Scientist: This site on a Hyphomonadaceae gluconokinase mixes greasy side chains with charged groups and exposed backbone. How does an antibody Fv cover the first without stranding the polar groups?

Colleague: That is the chemical problem. The structures, and the direction of every change in binding, are computed predictions that no measurement confirms.

Scientist: The target is: MQPPIMIMGIMASGKSRIAEQIAARVGGVFIECDDWHPESNVAKMQAGIPLTDEDRWPWLDRLADEVGRAAENGPRVVFSCSALKRAYRDRLRARLPDLTTICLTLDAETAVQRSSGRSDHFMPTELVDSQLATLELPENEPRTMTVDATAEFEAVLEAAARALQALERSDSKRVVSG

The starting Fv is: VH: QVQLQESGPGLVKPSETLSLTCTVSGGSVSDKNYQLGWIRQPPGKGLEWIGSILDNDITFYNPSLKSRVTISVDTSKNQFSLKMNSMTAADTAVYYCARLTRHMDSDLGMLTILWIEYWGQGTLVTVSS VL: QSALTQPPSVSGAPGQRVAISCTGSSATISEHTYVHWYQQLPRTAPKLLIYGNSNRPSGVPDRFSGSQSGTSASLVITGLQPEDEADYFCQSTDTKDLARVFGTGTKVTVL

The predicted pose of the binder on its target:
């Protein structure tokens, strides 16, 4: 079973588009994490109510279980998930111990600029700043690399692919102690 | 620019059903980034939420009105409607249609926000025999 | 009963600062909710003034500001102008029943 790949980052980082393209490059499948929310989470979000961490735990467990199931049945799995806190990433790793993670980094100004193109109003800077303040960068986390996502999409995609290759080379060079 | 205009009767008899229509211009009733809603204001009083609809299907009604209210969408006419059964004098109010704008980060639900960005002009509905 | 309480009225002379409180409960105003503000000029429809606690849409002067702390929100008007004489309503969503709730409304009078 090849390790699943998570593409993480704040909103407008391009994580879903990057995840879809990485899935295509590795001959794998893309899983949409939003499909695995319990109905109660969906109702809260549709009503404009942010989720709490207590709302997230059942969702993260279901997502990890589906990723594991899909990986057993065939091609490599790639999914996108904001996964901003270490606790969320650790929750996923409890069920997916070999999880490979690519973190897309983005600044508030670029995130706001990219979000403005979908309507006549702009994303409030305060909401983006809240995500950035919540983000715990995955320093010293296993099987994880960070990629600057401020560049053009194709450059970010290529950097993500190189980061994945580097992580896979590190796996092949892993020292086995006897 | 998005504009909303209410139409319907200004006078309704007690126990009858109110039927109001909101015509949307400068935008689509089918746009998934928005909800379509109704608010009312009794004369000289505050605002009361009636309800909203998302994706022509999912409704969010005021619990105290839920048994009497139906909101629906007519995509062919770019309109949405309010029906309210069993009207009484207490239902006399200015009725506003509205479009709610949302931003949603659905994988974490941290940036889930919904506000009333566009209001109609309002239409007075009087319930009187 | 209203879930969000506002003072019935506040007043100030032109150029002064006024503040309007909006008080809720942990179910209506918290770190897990957003407060929006609407201005209603006499005999007109309400219009959006502040959304997401503190964000001003295009066209709203920077003398209007919003904030949230604990179970309360506040709208502040600095440099009060005669055209600010209006009713002001806060609004949030109750996290227990997902219903939208408005504040009781505050009339601002410019002296």
């Amino acid at each position: 079973m090849q390790p699943p790949i998570m593409i993480m980052g704040i909103m407008a980082s391009g994580k879903s588009r990057i995840a879809e393209q990485i899935a295509a490059r590795v001959g794998g499948v893309f899983i949409e994490c939003d499909d695995w929310h319990p109905e109660s989470n969906v109702a809260k979000m549709q009503a404009g109510i942010p989720l709490t961490d207590e709302d997230r735990w059942p969702w993260l467990d279901r997502l990890a279980d589906e990723v594991g199931r899909a990986a057993e049945n065939g091609p490599r799995v790639v999914f996108s998930c904001s996964a901003l806190k270490r606790a969320y990433r650790d929750r996923l790793r409890a069920r997916l111990p070999d999880l490979t993670t690519i973190c897309l980094t983005l600044d508030a100004e670029t995130a706001v600029q990219r979000s403005s193109g979908r309507s006549d109003h702009f994303m409030p800077t305060e909401l983006v700043d809240s995500q950035l303040a919540t983000l715990e960068l995955p320093e010293n986390e296993p099987r994880t690399m960070t990629v600057d996502a401020t560049a053009e999409f194709e450059a970010v995609l290529e950097a993500a692919a190189r980061a994945l290759q580097a992580l896979e080379r590190s796996d092949s060079k892993r020292v086995v102690s006897g | 620019q998005v504009q909303l205009q209410e139409s319907g009767p200004g006078l309704v008899k007690p126990s009858e059903t109110l039927s109001l229509t909101c015509t949307v211009s400068g935008g689509s009733v089918s746009d998934k980034n928005y909800q379509l809603g109704w608010i009312r204001q009794p004369p000289g009083k505050g605002l009361e939420w009636i309800g909203s609809i998302l994706d022509n299907d999912i409704t969010f009604y005021n619990p105290s009105l839920k048994s009497r209210v139906t909101i629906s969408v007519d995509t062919s006419k770019n309109q949405f409607s309010l029906k309210m059964n069993s009207m009484t004098a207490a239902d006399t109010a200015v009725y506003y249609c509205a479009r709610l704008t949302r931003h949603m980060d659905s994988d974490l639900g941290m940036l889930t926000i919904l506000w009333i960005e566009y209001w109609g002009q309002g239409t007075l509905v009087t319930v009187s025999s | 009963q209203s879930a969000l309480t506002q003072p019935p009225s506040v007043s100030g002379a032109p150029g002064q600062r006024v503040a309007i409180s909006c008080t809720g409960s942990s179910a209506t105003i918290s770190e897990h909710t957003y407060v929006h503000w609407y201005q209603q000029l006499p005999r007109t429809a309400p219009k959006l003034l502040i959304y997401g606690n503190s964000n001003r849409p295009s066209g709203v002067p920077d003398r209007f500001s919003g904030s949230q702390s604990g179970t309360s929100a506040s709208l502040v008007i600095t440099g009060l102008q005669p055209e600010d004489e209006a009713d002001y309503f806060c609004q949030s969503t109750d996290t227990k029943d997902l219903a939208r709730v408005f504040g009781t409304g505050t009339k601002v009078t410019v002296l």

Colleague: Numbering is sequential along each chain. Antibody residues carry HC or LC, for heavy or light chain, and all others are the target's. Each design builds on the best so far, the incumbent.

Scientist: What happens with HC Gln35 to His and HC Trp115 to Ser?

Colleague: The design ranks far lower, with no reliable pose. HC Gln35, in CDR-H1, hydrogen-bonds to the Gln46 backbone, which His may not reach. HC Trp115 has no steady target contact but could support CDR-H3. Either mutation could be responsible.

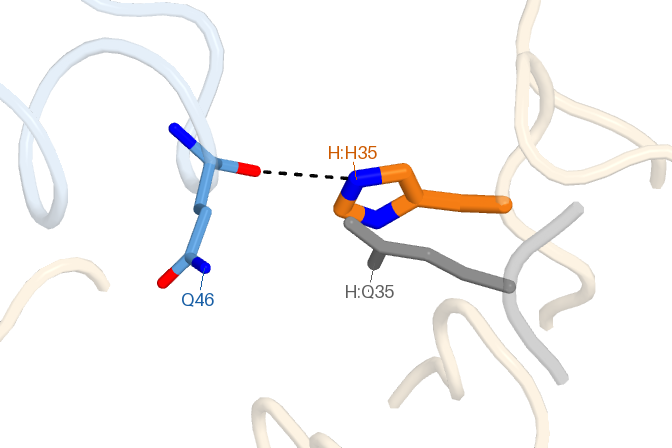
HC Gln35 to His beside Gln46, with the old side chain gray, the new one orange and the target blue. These views use one predicted model apiece and draw its polar contacts as dashes; some don't hold up in repeat predictions, and the text doesn't count them.

Scientist: And HC Gly109 to Phe, in CDR-H3?

Colleague: It ranks lower. Phe reaches Trp59 and Ser82, and its backbone bonds to Arg56, but glycine's backbone hydrogen bond with Leu51 disappears. HC Met104 also leaves Met45, so the ring probably displaces the loop.

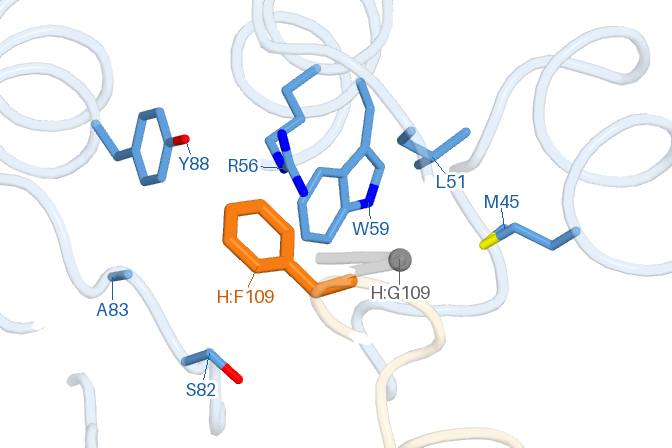
HC Gly109 to Phe, with Leu51, Arg56, Trp59 and Ser82.

Scientist: What about HC Leu54 to Ile, HC Asp107 to Ser, HC Leu108 to Gln and HC Glu117 to Arg?

Colleague: Far lower, and the placement is uncertain. In the incumbent, HC Asp107 hydrogen-bonds with Ser82 and His37, while HC Leu108 lies against Trp59, Leu84 and Tyr88. Shortening one and making the other polar plausibly loosens the loop tip, though the remaining mutations may contribute.

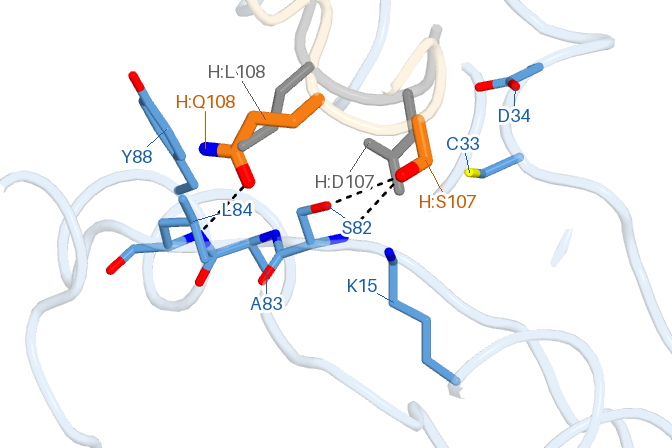
HC Asp107 to Ser and HC Leu108 to Gln, with Asp34, Ser82, Leu84 and Tyr88.

Scientist: Does HC Met104 to Phe matter?

Colleague: Alone, it ranks far lower. Methionine rests on Met45, whereas Phe yields no dependable complex. I infer that a flexible chain fits where a rigid ring cannot.

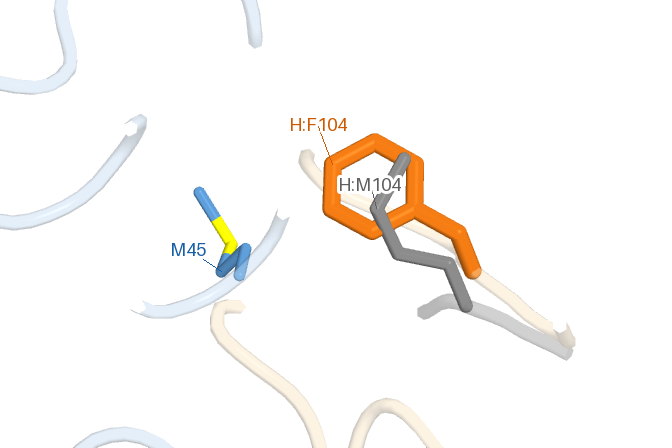
HC Met104 to Phe beside Met45.

Scientist: Take HC Thr101 to Arg, HC Ser106 to Val, HC Leu111 to Tyr and HC Thr112 to Met.

Colleague: That combination ranks far lower, without a credible pose. HC Leu111 normally meets Met11, Leu127 and Gln131, and HC Thr112 meets Met45, Gly48 and Ile49. The other two make little contact. All four grow, so crowding is plausible, but I cannot locate it.

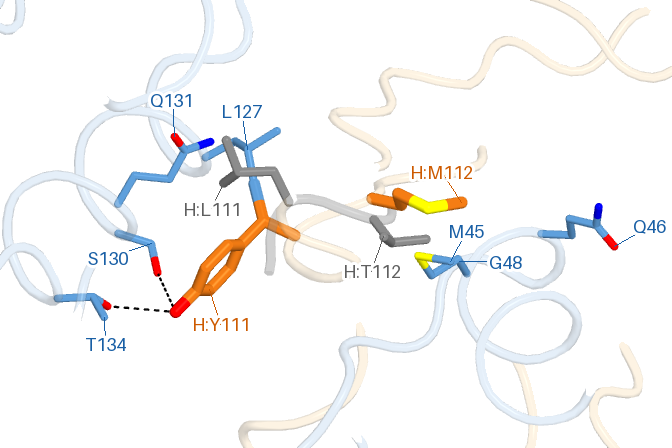
HC Thr112 to Met and HC Leu111 to Tyr, with Met45, Gly48, Leu127 and Gln131.

Scientist: How do HC Asp105 to Phe and LC Leu98 to Ile fare?

Colleague: They rank lower. Phe trades a hydrogen bond to Gln131 for packing on Met11, Met123 and Leu127. The CDR-L3 residue shifts from Ala43, Lys44 and Ala47 to Ile49. LC Asn53 gains a bond to Glu126, but HC Gly109 loses Leu51. The new contacts apparently fail to repay the old.

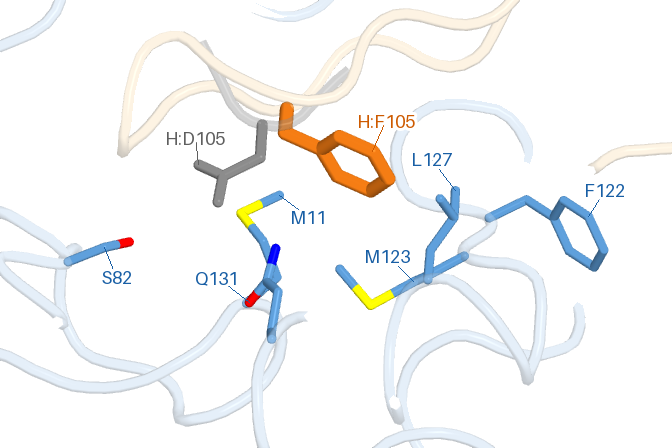
HC Asp105 to Phe, with Met11, Met123, Leu127 and Gln131.

Scientist: And HC Thr112 to Tyr with LC Asn55 to Gln?

Colleague: The ranking is far lower, with no trustworthy pose. Tyr may overfill threonine's space beside Gly48. Alternatively, lengthening LC Asn55 in CDR-L2 may spoil its hydrogen bond to Glu126 and its fit against Pro124.

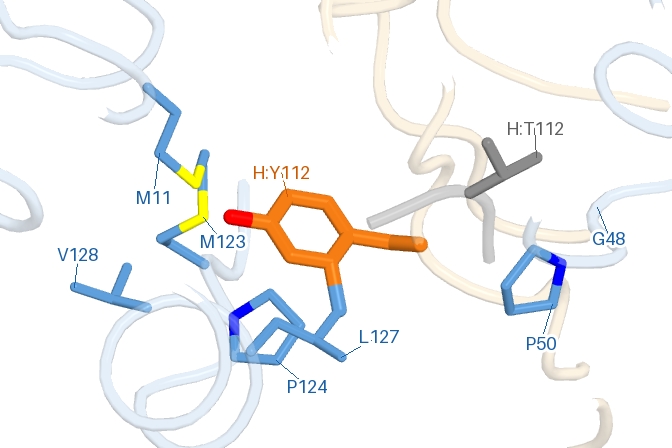
HC Thr112 to Tyr, with Gly48, Pro50, Met123 and Pro124.

Scientist: What comes of HC Gly109 to Leu and HC Leu114 to Asn?

Colleague: The design ranks about level, so the incumbent stays. The pose shifts, and Leu packs on Arg56 while the Leu51 backbone bond goes. Asn hydrogen-bonds to the Met45 backbone, where the old leucine only grazes the neighbouring residues. Gains and losses seem to cancel.

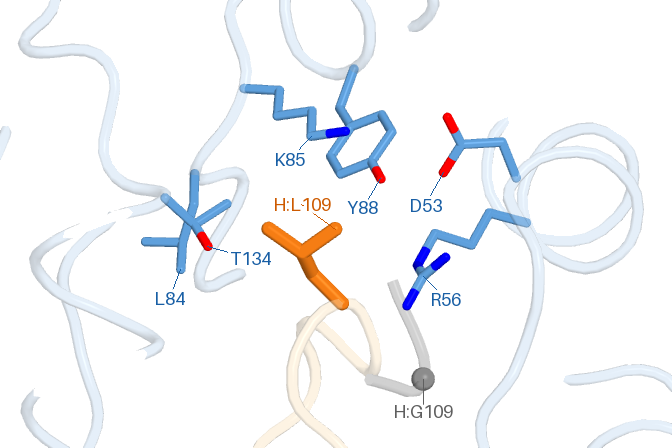
HC Gly109 to Leu near Arg56 and Tyr88, with the old binder laid onto the new pose.

Scientist: What about LC Tyr51 to Ser, in the framework?

Colleague: It ranks lower. The ring lies on Pro124, and serine is presumably too short to replace it. HC Glu117 picks up His121, but packing on Ser82 and Lys44 weakens elsewhere.

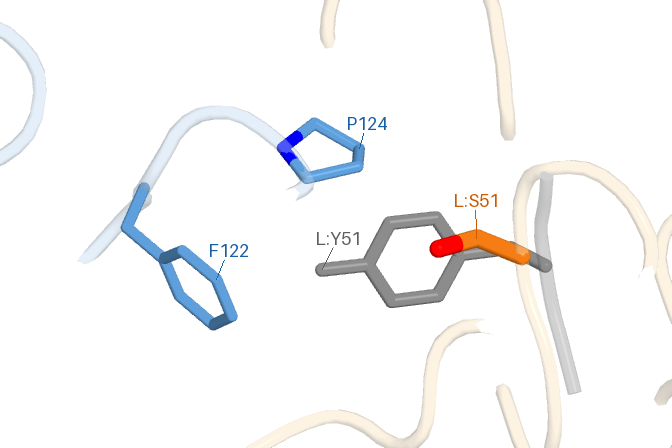
LC Tyr51 to Ser, with Phe122 and Pro124.

Scientist: And LC Tyr34 to Pro, in CDR-L1?

Colleague: Far lower, with no settled pose. Tyrosine spans Pro50 and Leu127. Proline removes that ring and restricts the backbone, and either could hurt.

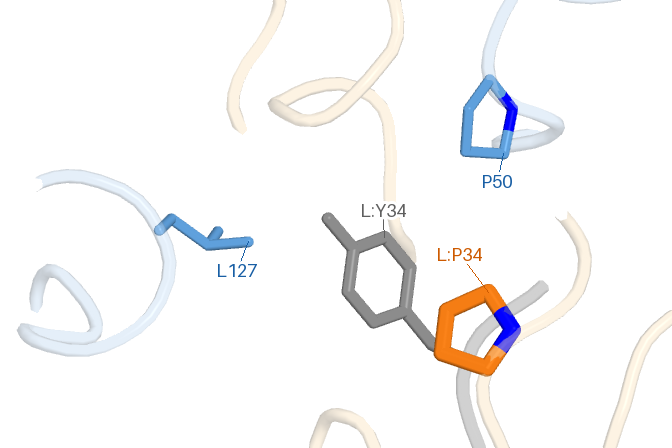
LC Tyr34 to Pro, with Pro50 and Leu127.

Scientist: Consider HC Asp107 to Trp, HC Ile113 to Asn, LC Tyr34 to Phe and LC Asn55 to His.

Colleague: Together they rank far lower, and the complex is unreliable. Trp would relieve the like-charge approach to Asp34, but puts a large ring where aspartate hydrogen-bonds to Ser82. The Glu126 bond from LC Asn55 is also at risk. No single mutation can be blamed.

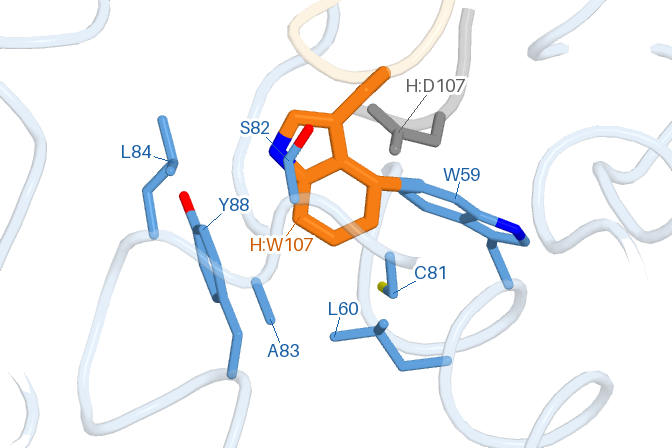
HC Asp107 to Trp, with Trp59, Ser82 and Tyr88.

Scientist: What does LC Arg100 to Lys do?

Colleague: It ranks higher and becomes the incumbent. In CDR-L3, arginine only brushes Gln46 and Ala47, whereas lysine hydrogen-bonds to the Ala47 backbone. The charge is unchanged, so the compact amine probably suits that carbonyl better.

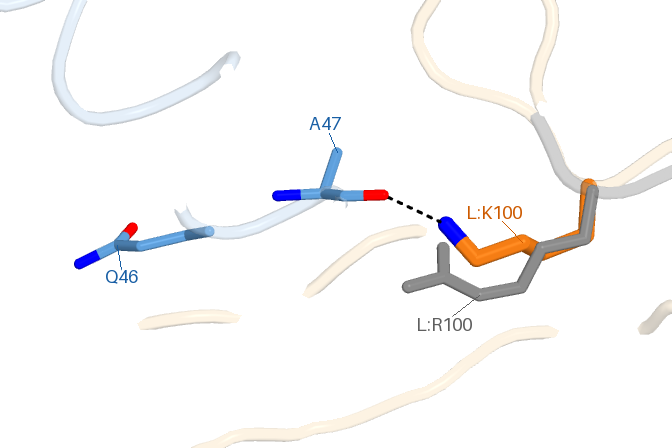
LC Arg100 to Lys, with Gln46 and Ala47.

Scientist: How about HC Met104 to Arg, HC Leu108 to Met, LC Ser54 to Tyr and LC Thr95 to Ile?

Colleague: This design ranks lower. Arg loses the Met45 contact, and HC Met108 sits against Gln131, away from leucine's place by Trp59 and Tyr88. Tyr touches Glu126 without serine's hydrogen bond, while Ile keeps Ile49. Several anchors change at once, so the cause is unresolved.

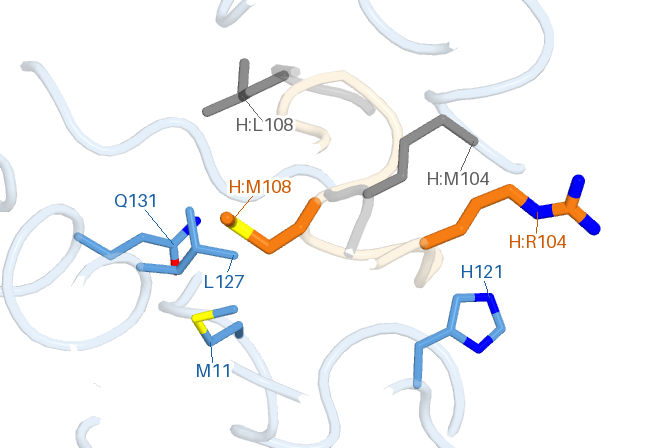
HC Leu108 to Met and HC Met104 to Arg, with Met11, His121, Leu127 and Gln131, and the old binder laid onto the new pose.

Scientist: And HC Leu114 to Ser?

Colleague: It ranks far lower, with no convincing pose. Leucine's packing on Ala47 seems too modest to explain that. Since Asn is tolerated alongside HC Leu109, serine may simply be too small to support the loop.

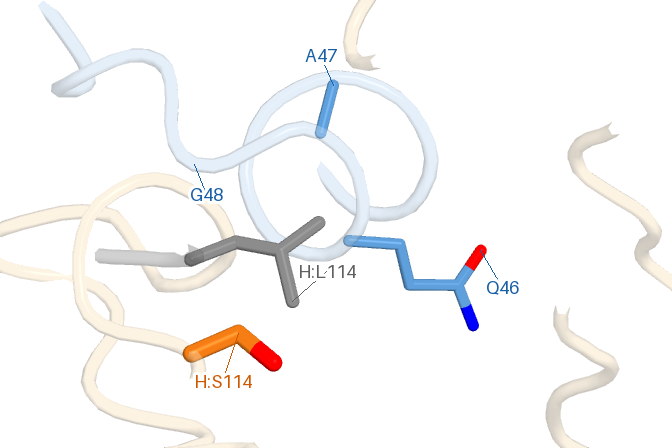
HC Leu114 to Ser, with Gln46, Ala47 and Gly48.

Scientist: Take HC Leu54 to Ile, HC Ile58 to Arg, HC Leu108 to Met and HC Thr112 to Val.

Colleague: That set ranks higher, and all four carry forward. In CDR-H2, both old residues only skim Gln46. Now Ile packs on it, while Arg hydrogen-bonds to it and forms a salt bridge with Glu39. HC Met108 this time keeps leucine's place by Trp59 and Tyr88. Val, shaped like threonine but nonpolar, adds Pro50, and HC Arg102 gains a bond to the Met45 backbone. The salt bridge is an appealing explanation, but nothing isolates it.

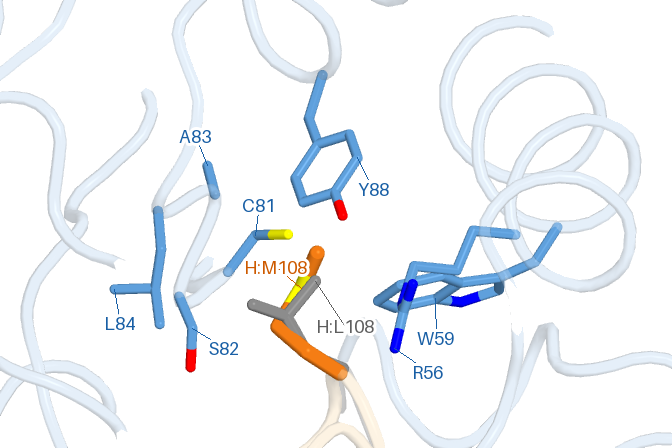
HC Leu108 to Met, with Arg56, Trp59, Ser82 and Tyr88.

Scientist: What follows from HC Ile54 to Ala and HC Gly109 to Ala?

Colleague: The pair ranks higher, giving a new incumbent. HC Ala109 packs on Met45 and Leu51 and keeps the backbone bond that Phe and Leu give up, suggesting room for just a methyl. HC Ala54 still touches Gln46, and HC Asn56 gains a hydrogen bond there, perhaps using the freed space. Either mutation may supply the gain.

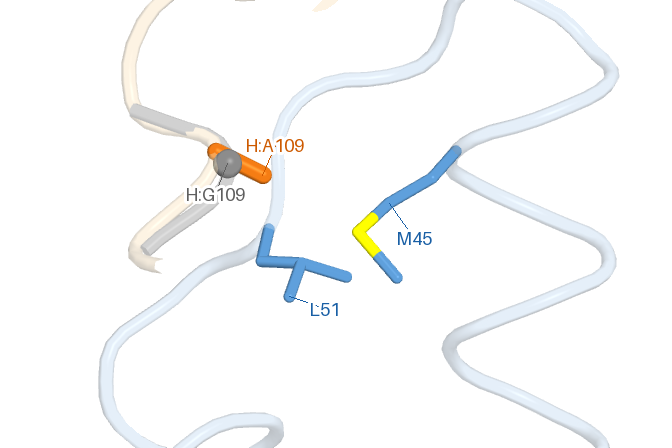
HC Gly109 to Ala, with Met45 and Leu51.

Scientist: And HC Ala109 to Gly with HC Val112 to Thr?

Colleague: Those reversions rank lower. Glycine keeps the Leu51 backbone bond but loses the methyl packing. Threonine touches the same residues as valine, though HC Arg102 loses its bond to Met45. This supports the nonpolar pair without separating their contributions.

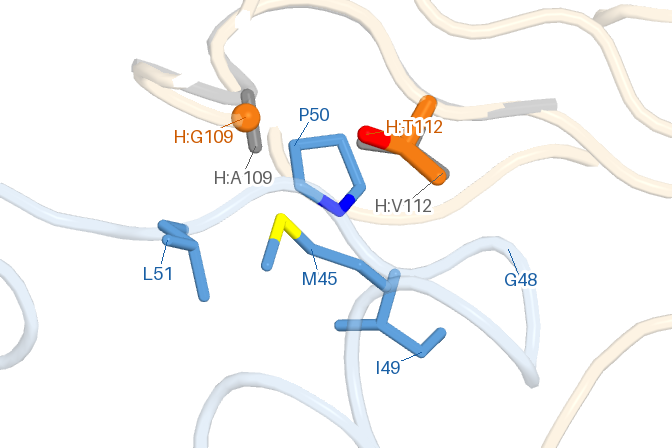
HC Val112 to Thr and HC Ala109 to Gly, with Met45, Gly48, Ile49, Pro50 and Leu51.

Scientist: Which design is best overall?

Colleague: The one with HC Ala54, HC Arg58, HC Met108, HC Ala109, HC Val112 and LC Lys100. It ranks far higher than the start, with a confidently predicted interface.

Its sequence is: VH: QVQLQESGPGLVKPSETLSLTCTVSGGSVSDKNYQLGWIRQPPGKGLEWIGSIADNDRTFYNPSLKSRVTISVDTSKNQFSLKMNSMTAADTAVYYCARLTRHMDSDMAMLVILWIEYWGQGTLVTVSS VL: QSALTQPPSVSGAPGQRVAISCTGSSATISEHTYVHWYQQLPRTAPKLLIYGNSNRPSGVPDRFSGSQSGTSASLVITGLQPEDEADYFCQSTDTKDLAKVFGTGTKVTVL

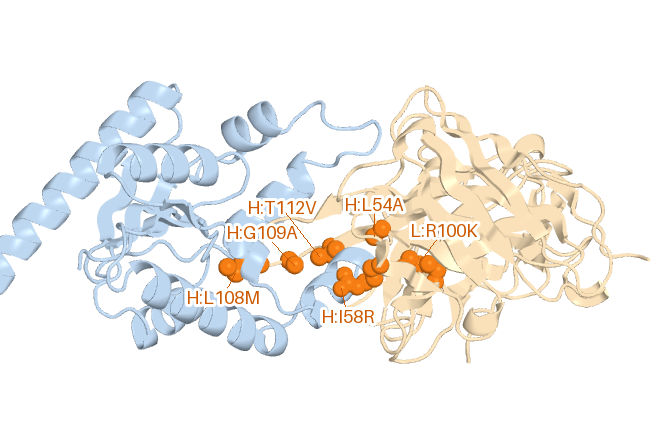
The final complex, with the target pale blue, the binder pale orange and side chains that differ from the start as orange spheres.

Scientist: So what does this target want?

Colleague: The predictions favor a closely fitted CDR-H3: flexible HC Met104 on Met45, HC Asp107 bonded to Ser82, and a nonpolar chain at HC 108 against Trp59 and Tyr88. They favor small nonpolar residues at HC 109 and HC 112, with the Leu51 backbone bond intact.

Around that core, the best design offers polar partners: HC Arg58 for Glu39, HC Gln35 and HC Asn56 for Gln46, and LC Lys100 for the Ala47 backbone. Keep HC Leu114 and the rings of LC Tyr34 and LC Tyr51, since shrinking each alone ranks lower. Avoid Phe at HC 104 and HC 109, and be wary of bulk at HC 107 and HC 112, although that evidence comes only from combined mutations.